Sequence changes in a minibinder against a YhbY family RNA-binding protein

The target was a YhbY family RNA-binding protein from an Archaeoglobi archaeon.

Target sequence: MLRLCNTMNAIHSKPHVQIGKAGLSEGVIEEIKRQLEDRKVIKIRFMKSIAKKREVVDDLVREIAIRTGCEVEDIRGRTAVIRKVKKEV

Starting binder: DSKELEFLTYFIFYLFMKRLKKSGSFKDAFNFALRLFSKAAKKVKSKKLRREIRKTAREFRKHRKFFERFLKKKKGRKSFERHIRFKLRKLAAQ

Computed backbone of the complex, before any changes:
Amino acid sequence: MLRLCNTMNAIHSKPHVQIGKAGLSEGVIEEIKRQLEDRKVIKIRFMKSIAKKREVVDDLVREIAIRTGCEVEDIRGRTAVIRKVKKEV
Amino acid sequence: DSKELEFLTYFIFYLFMKRLKKSGSFKDAFNFALRLFSKAAKKVKSKKLRREIRKTAREFRKHRKFFERFLKKKKGRKSFERHIRFKLRKLAAQ
Repeated sequence: MLRLCNTMNAIHSKPHVQIGKAGLSEGVIEEIKRQLEDRKVIKIRFMKSIAKKREVVDDLVREIAIRTGCEVEDIRGRTAVIRKVKKEV
Repeated sequence: DSKELEFLTYFIFYLFMKRLKKSGSFKDAFNFALRLFSKAAKKVKSKKLRREIRKTAREFRKHRKFFERFLKKKKGRKSFERHIRFKLRKLAAQ
């Protein structure tokens, strides 16, 4: 339940990471990892220059999940809310 | 914790929001959702799942003020409804 409250707050918050033309560079991935360590839930915004269609947003979010190990909590428009995951069986 | 618990929880949230829209009363809709959790706990055969449902209901009650504030505005209601749909679709695809 606390996770849900944090997710709903993040959906309406200012984005913690913005991703533009440079895409998912190693620097962007490391910033996402750092933000996840510092916070439990973060909001990512994709600039129009890199994500013109929902399919592109979905692909970018999938790549982020793979490279950071996060859980995807919500996708809407050009934004995603992701959460740090504890190791689970 | 299980997929069953998560699906049940978000389905109850779906019914909660439907009741809120119809009645216009947060208190009524919130109490309705708590009754749904109670009914679900009584019907399941697994002791583990029953305990998990009851724990979820207690946590939902604990966060009453958050949901009341968040859902007071139309934007909050629409955002929560969209999130419920996202979660239910994700669970159905598994």

The structures and the effects on binding described here were all computed, the latter from how a structure prediction model judged the interface, and nothing was measured.

The first round combined E59R+F66L on helix 3 of the binder, with the starting design as the reference. Regarding the target, the E59R+F66L variant was predicted to be about as good a binder as the reference, which was therefore kept. E59 had lain against the target's M1, and R59 did the same. F66 had packed on C5, M8 and N9 in the target's first helix, whereas L66 kept only a slight contact with C5. Leucine is smaller than phenylalanine and has no ring, which probably accounts for the lost contact, but the contacts do not show why the prediction held level.

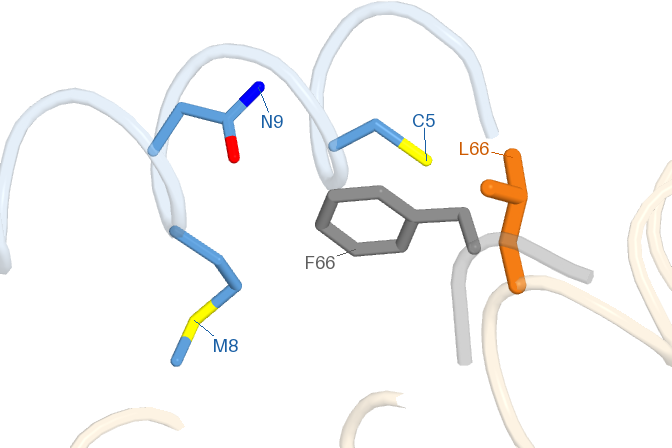
Close-up of F66L, with the old side chain in gray, the new one in orange and the target's C5, M8 and N9 in blue. In every panel, a dashed line is a polar contact in that particular model; the text follows the consensus of the predictions, so the two can differ.

The next round moved to helix 4 of the binder with F86T+K90Q. Variant F86T+K90Q on the binder; predicted affinity decreased greatly relative to the reference, and both changes were dropped. F86 had covered the target's E73, D74 and I75, which lie in a strand near its C-terminal end, and K90 had formed a salt bridge with E71 and a hydrogen bond to the backbone of V72. Neither T86 nor Q90 held a steady contact. Threonine is much smaller than phenylalanine and glutamine carries no charge, so both losses are plausible causes, and this round could not separate them.

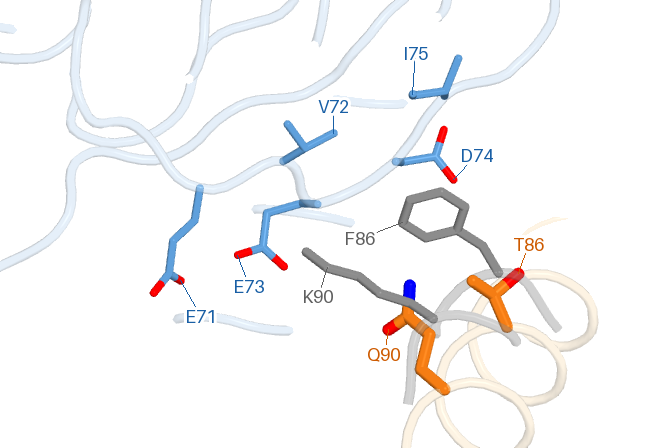
Close-up of F86T and K90Q, with the target's E71, V72, E73, D74 and I75.

F70I, on helix 3 of the binder, was then tested alone. The F70I variant was predicted to gain affinity, and I70 was carried forward in the new reference. F70 had packed on the target's M8 and H12, but I70 made only light contact with M8. Nearby, the binder's H83 now reached the target's I11, while F66, F67 and K75 each gave up a contact. Isoleucine is less bulky than phenylalanine, and the smaller side chain may have let the surroundings settle better, though the contact list alone would not have suggested a gain.

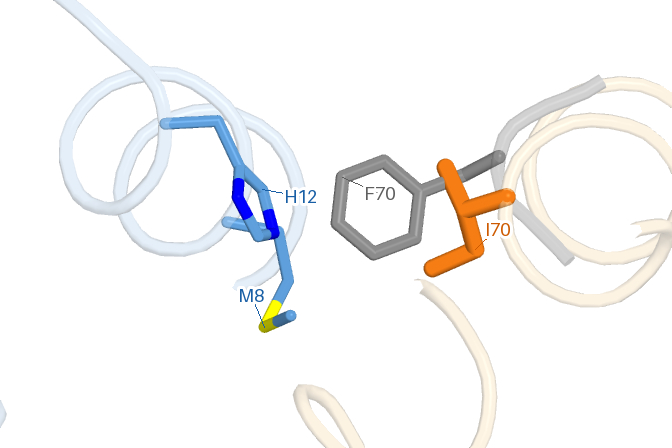
Close-up of F70I, with the target's M8 and H12.

The following round changed one residue of binder helix 4, S79T. In our computational screen, S79T was predicted to weaken binding severely, and the reference stayed as it was. S79 had hydrogen-bonded to the target's H12 and R76, with a further bond from its own backbone to R76. T79 instead packed on M8, I11 and H12, and those hydrogen bonds were gone, as was the one between the binder's H83 and the target's D74. Threonine also has a hydroxyl, so the extra methyl group is the likelier source of the trouble.

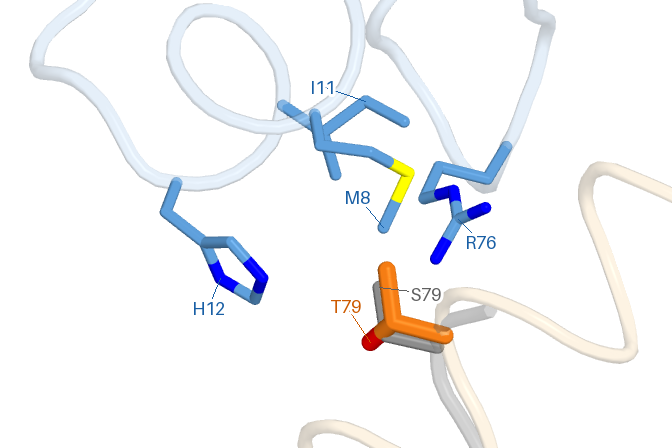
Close-up of S79T, with the target's M8, I11, H12 and R76.

F13Q+F67V altered two phenylalanines of the binder, one on helix 1 and one on helix 3. Regarding the target, the F13Q+F67V variant was predicted to be a far worse binder than the reference, and it was set aside. Both phenylalanines had packed on the target's M1 and L4. Q13 retained a slight contact with L4, and V67 had no steady contact at all. A polar side chain and a small one are poor substitutes for aromatic rings against greasy residues, which probably explains the fall, although the two changes were not tested apart.

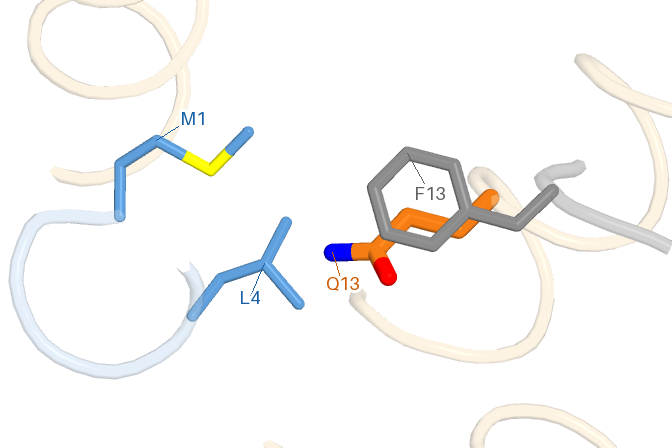
Close-up of F13Q, with the target's M1 and L4.

The next change, F7L, was also on binder helix 1. Variant F7L on the binder; predicted affinity was about matched to the reference, which remained in place. Neither F7 nor L7 had a steady contact with the target. A swap between two hydrophobic side chains away from the interface would be expected to matter little to binding.

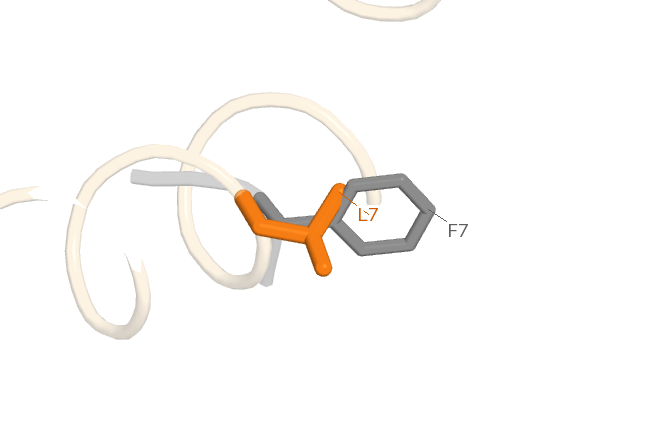
Close-up of F7L, where no target residue is close enough to be drawn.

S79V+H83F replaced two polar residues of binder helix 4 with hydrophobic ones. The S79V+H83F variant was predicted to lose a great deal of affinity, and neither change was kept. In the reference, S79 bonded to H12 and R76 of the target, while H83 packed on M8 and I11 and hydrogen-bonded to D74 and to the backbone of E73. Neither new side chain could be placed with confidence, so their contacts cannot be described. Valine and phenylalanine have no side-chain group able to make those hydrogen bonds, which is a likely reason for the loss, shared between the two.

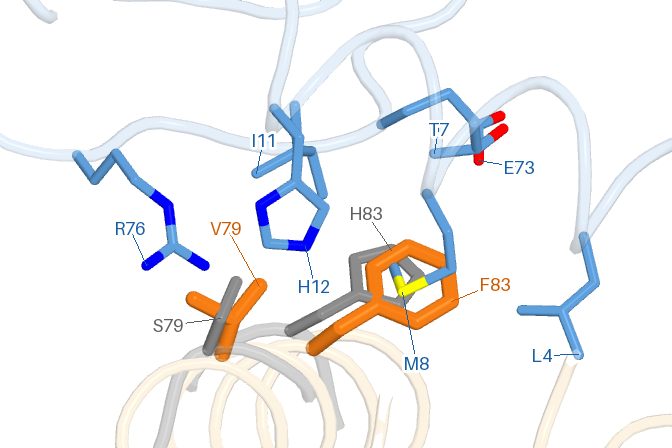
Close-up of H83F and S79V, with the target's L4, T7, M8, I11, H12, E73 and R76.

F67 on binder helix 3 was revisited with a single change, F67Y. In our computational screen, F67Y was predicted to weaken binding, and F67 was retained. F67 had packed on the target's M1 and L4, and Y67 kept only L4. The binder's H63 also lost its contact with M1. Tyrosine preserves the ring but adds a polar hydroxyl, which may be unwelcome beside these hydrophobic residues.

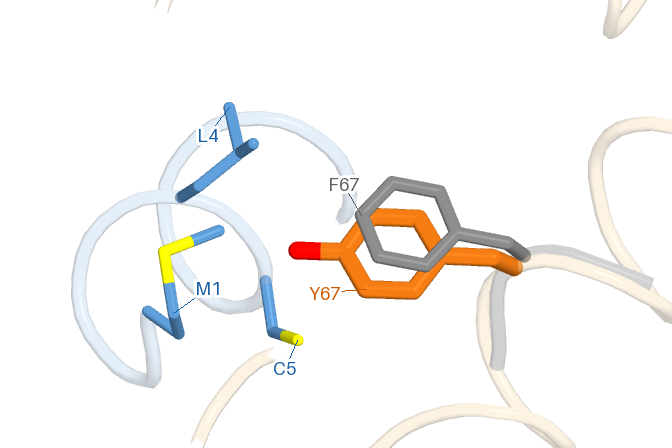
Close-up of F67Y, with the target's M1, L4 and C5.

S79 then received an acidic side chain, S79D. Regarding the target, the S79D variant was predicted to be a far worse binder than the reference, so serine stayed. On paper the contacts looked favorable: D79 formed a salt bridge with the target's R76, hydrogen-bonded to H12 and packed on I11 and H12. However, the backbone bond from position 79 to R76 was lost, and so was the bond between the binder's H83 and the target's D74. The added salt bridge evidently did not make up for what was lost in the model.

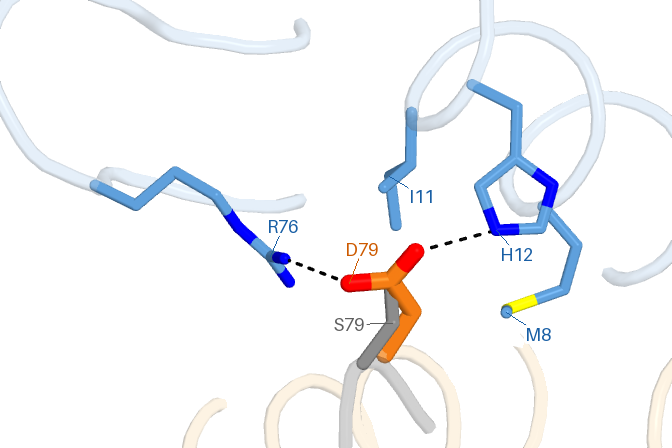
Close-up of S79D, with the target's M8, I11, H12 and R76.

The same aspartate returned in S79D+K90G, again on helix 4. Variant S79D+K90G on the binder; predicted affinity decreased greatly relative to the reference, and the pair was rejected. This time D79 kept its backbone bond to the target's R76 as well as the salt bridge, but H83 again lost D74. G90, having no side chain, could not replace the salt bridge of K90 with E71 or its bond to the backbone of V72. Since S79D alone had fared just as badly in kind, the cost of K90G remains unknown.

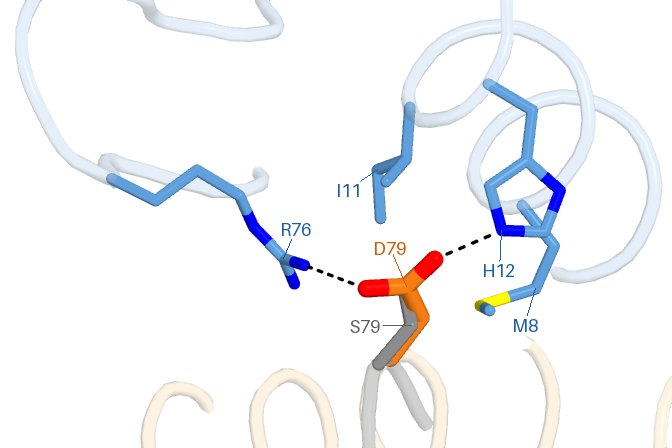
Close-up of S79D in the variant that also carried K90G, with the target's M8, I11, H12 and R76.

Y10V+K87R paired a change on binder helix 1 with one on helix 4. The Y10V+K87R variant was predicted to lose affinity, and the reference was unchanged. R87 kept the salt bridge that K87 had made with the target's E73, as expected of two positively charged side chains. Y10 had only grazed the target's L4, and V10, being smaller, lost even that. The visible loss was thus at position 10, but it was slight, and the pair was not separated.

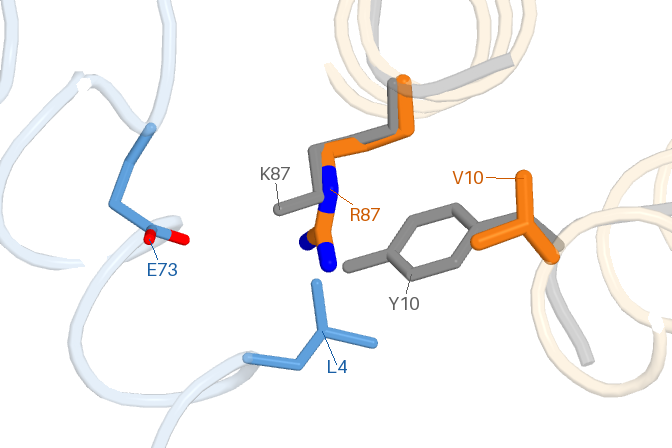
Close-up of K87R and Y10V, with the target's L4 and E73.

F60L+F66L trimmed two phenylalanines of binder helix 3. In our computational screen, F60L+F66L was predicted to weaken binding severely, and both phenylalanines stayed. L60 packed on the target's M1 just as F60 had. L66 held on to C5 but lost M8, and the binder's H63 lost C5. The shorter reach of leucine at position 66 is the clearest difference, though the pair does not prove that it was the cause.

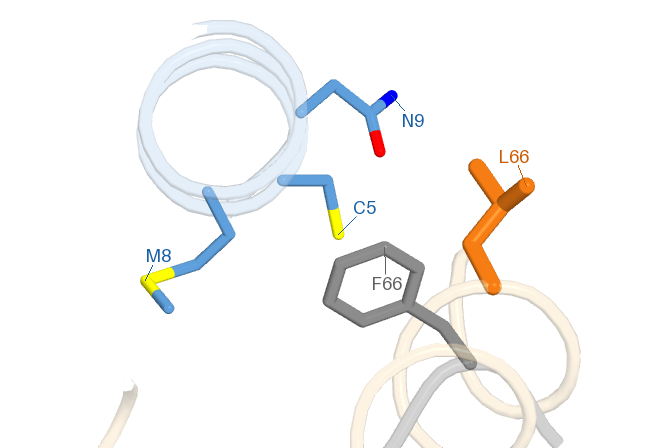
Close-up of F66L in the variant that also carried F60L, with the target's C5, M8 and N9.

D28S+H63F joined a change on binder helix 2 to one on helix 3. Regarding the target, the D28S+H63F variant was predicted to be about as good a binder as the reference, which was not replaced. Position 28 had no steady target contact before or after. H63 had packed on the target's M1 and C5, and F63 packed on M1 and L2. An aromatic, hydrophobic side chain plausibly suits these neighbors about as well as histidine does.

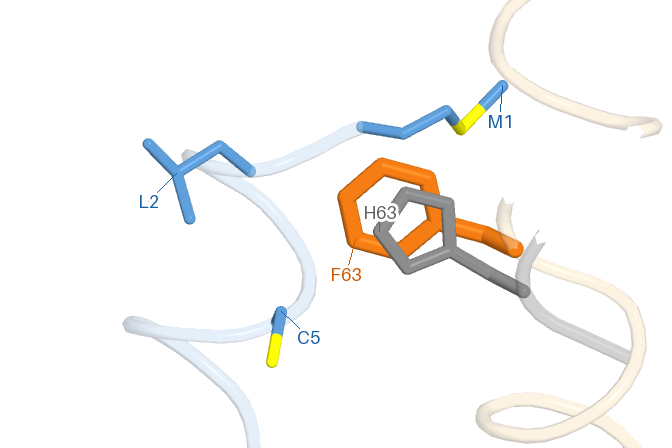
Close-up of H63F, with the target's M1, L2 and C5.

F66L+F80I took one phenylalanine from binder helix 3 and one from helix 4. Variant F66L+F80I on the binder; predicted affinity decreased greatly relative to the reference, and neither change was adopted. L66 just touched the target's C5, where F66 had packed on C5 and M8. I80 kept M8 but lost L4. The binder's F13, F60 and F67 also came away from M1. Two smaller side chains probably left the hydrophobic contact looser, with the blame undivided.

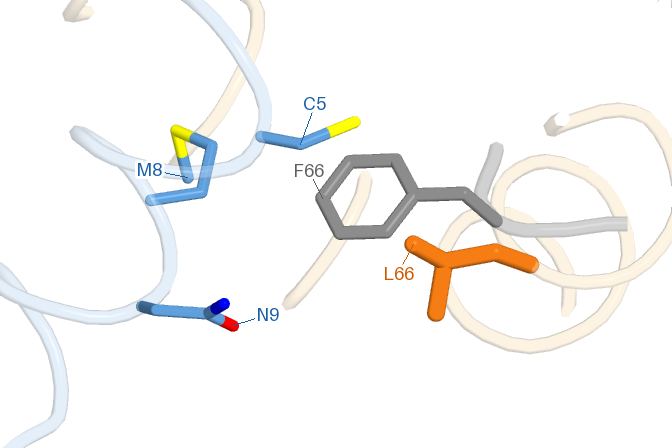
Close-up of F66L in the variant that also carried F80I, with the target's C5, M8 and N9.

Position 79 was next reduced to alanine, S79A. The S79A variant was predicted to lose a great deal of affinity, and S79 was kept. A79 only grazed the target's M8, I11 and H12, and the hydrogen bonds of S79 to H12 and R76 disappeared. H83 lost D74 once more, even as the binder's R82 gained a salt bridge with that residue. Alanine is small but has no hydroxyl, which suggests that small size alone is not enough here.

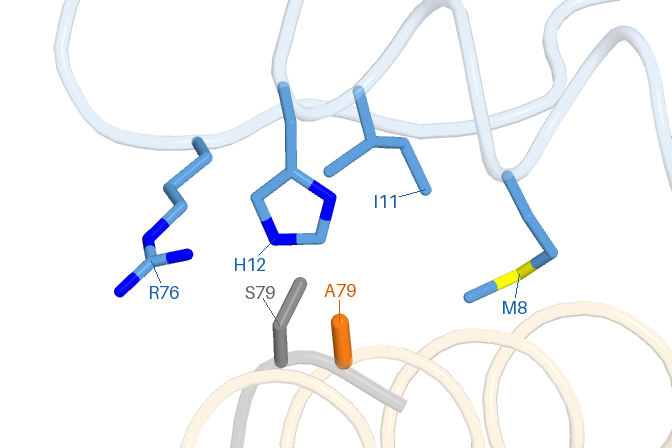
Close-up of S79A, with the target's M8, I11, H12 and R76.

F60L+K87Q brought together binder helices 3 and 4. In our computational screen, F60L+K87Q was predicted to strengthen binding, and both changes passed into the new reference. L60 still packed on the target's M1. Q87 gave up the salt bridge of K87 with E73 and hydrogen-bonded to the backbone of E73 instead, so an uncharged polar side chain appears to serve at this position. Elsewhere, the binder's E6 formed a salt bridge with the target's R3, Y10 packed on L4 and F66 regained N9. The gain belongs to the pair.

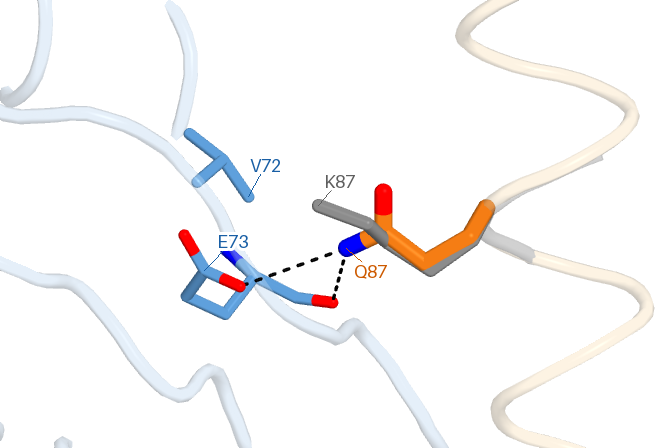
Close-up of K87Q, with the target's V72 and E73.

F86 on binder helix 4 was changed again, now alone, as F86K. Regarding the target, the F86K variant was predicted to be a far worse binder than the reference, and F86 remained. It had packed on the target's V72, E73, D74 and I75, whereas K86 could not be placed with confidence. A lysine might be expected to favor the acidic E73 and D74, but it cannot replace the broad hydrophobic ring, which seems to matter more.

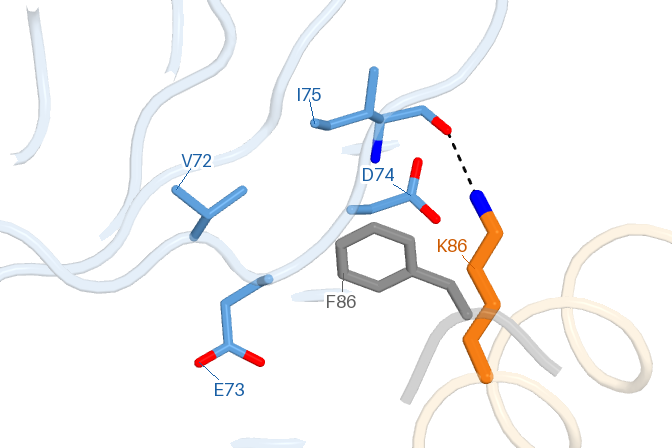
Close-up of F86K, with the target's V72, E73, D74 and I75.

F7M+F13L changed two phenylalanines of binder helix 1. Variant F7M+F13L on the binder; predicted affinity was about matched to the reference, which stood. Position 7 again had no steady target contact. F13 had packed on the target's M1 and L4, and L13 only brushed L4, while the binder's H63 gained L2. Leucine is still hydrophobic, which may be why the thinner contact was tolerated.

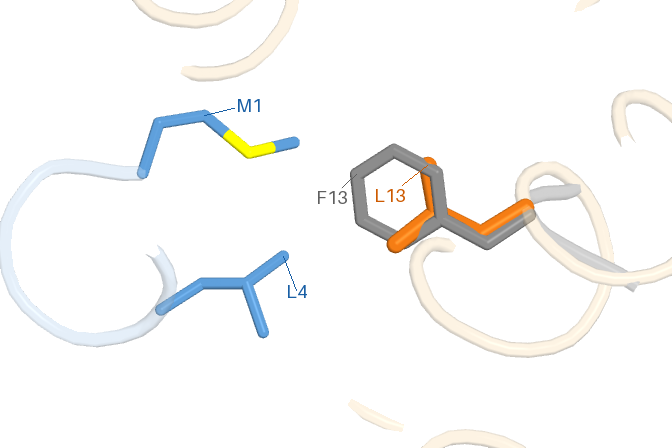
Close-up of F13L, with the target's M1 and L4.

The best design overall was the reference left after these rounds. It carried F70I, F60L and K87Q and was predicted to bind far better than the starting design.

Final binder: DSKELEFLTYFIFYLFMKRLKKSGSFKDAFNFALRLFSKAAKKVKSKKLRREIRKTARELRKHRKFFERILKKKKGRKSFERHIRFQLRKLAAQ

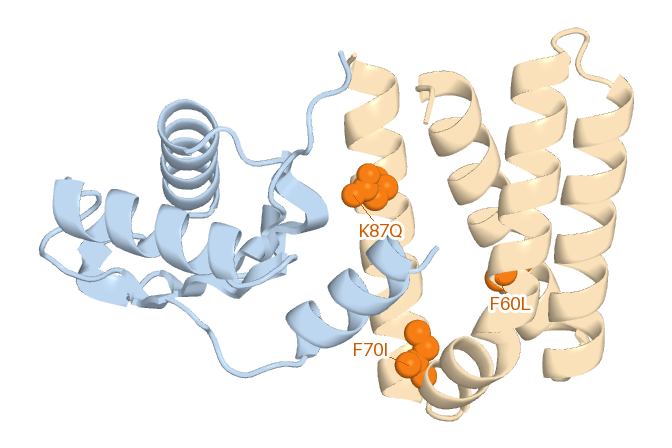
The whole final complex, with the target in pale blue, the binder in pale orange and the side chains that differ from the start as orange spheres.

Taken together, the predictions favor a binder that meets this target in two ways. Against the hydrophobic side of its first helix, around M1, L4, C5 and M8, they favor a cluster of hydrophobic side chains from binder helices 1 and 3, joined by F80 from helix 4. Position 67 is best left as phenylalanine, since tyrosine alone was worse. Position 13 seems to accept leucine, while glutamine appeared only in a pair that failed. F66 is safer kept: leucine there was neutral in one pair but accompanied heavy losses in two others. Bulk is not always better, as isoleucine at 70 was an improvement and leucine at 60 was part of one.

Along the target's strand from E71 to R76, the predictions favor a large aromatic at 86 and polar partners around it. Serine at 79 looks the least replaceable, because threonine, aspartate and alanine each failed badly alone. H83, which bonds to D74 and the backbone of E73, and K90, which pairs with E71, are sensibly retained, though neither was tested by itself. Position 87 can apparently be glutamine. The main things to avoid are a small or charged residue at 86, any of the tested replacements for S79, and several cuts at once to the phenylalanines facing M1, L4 and M8.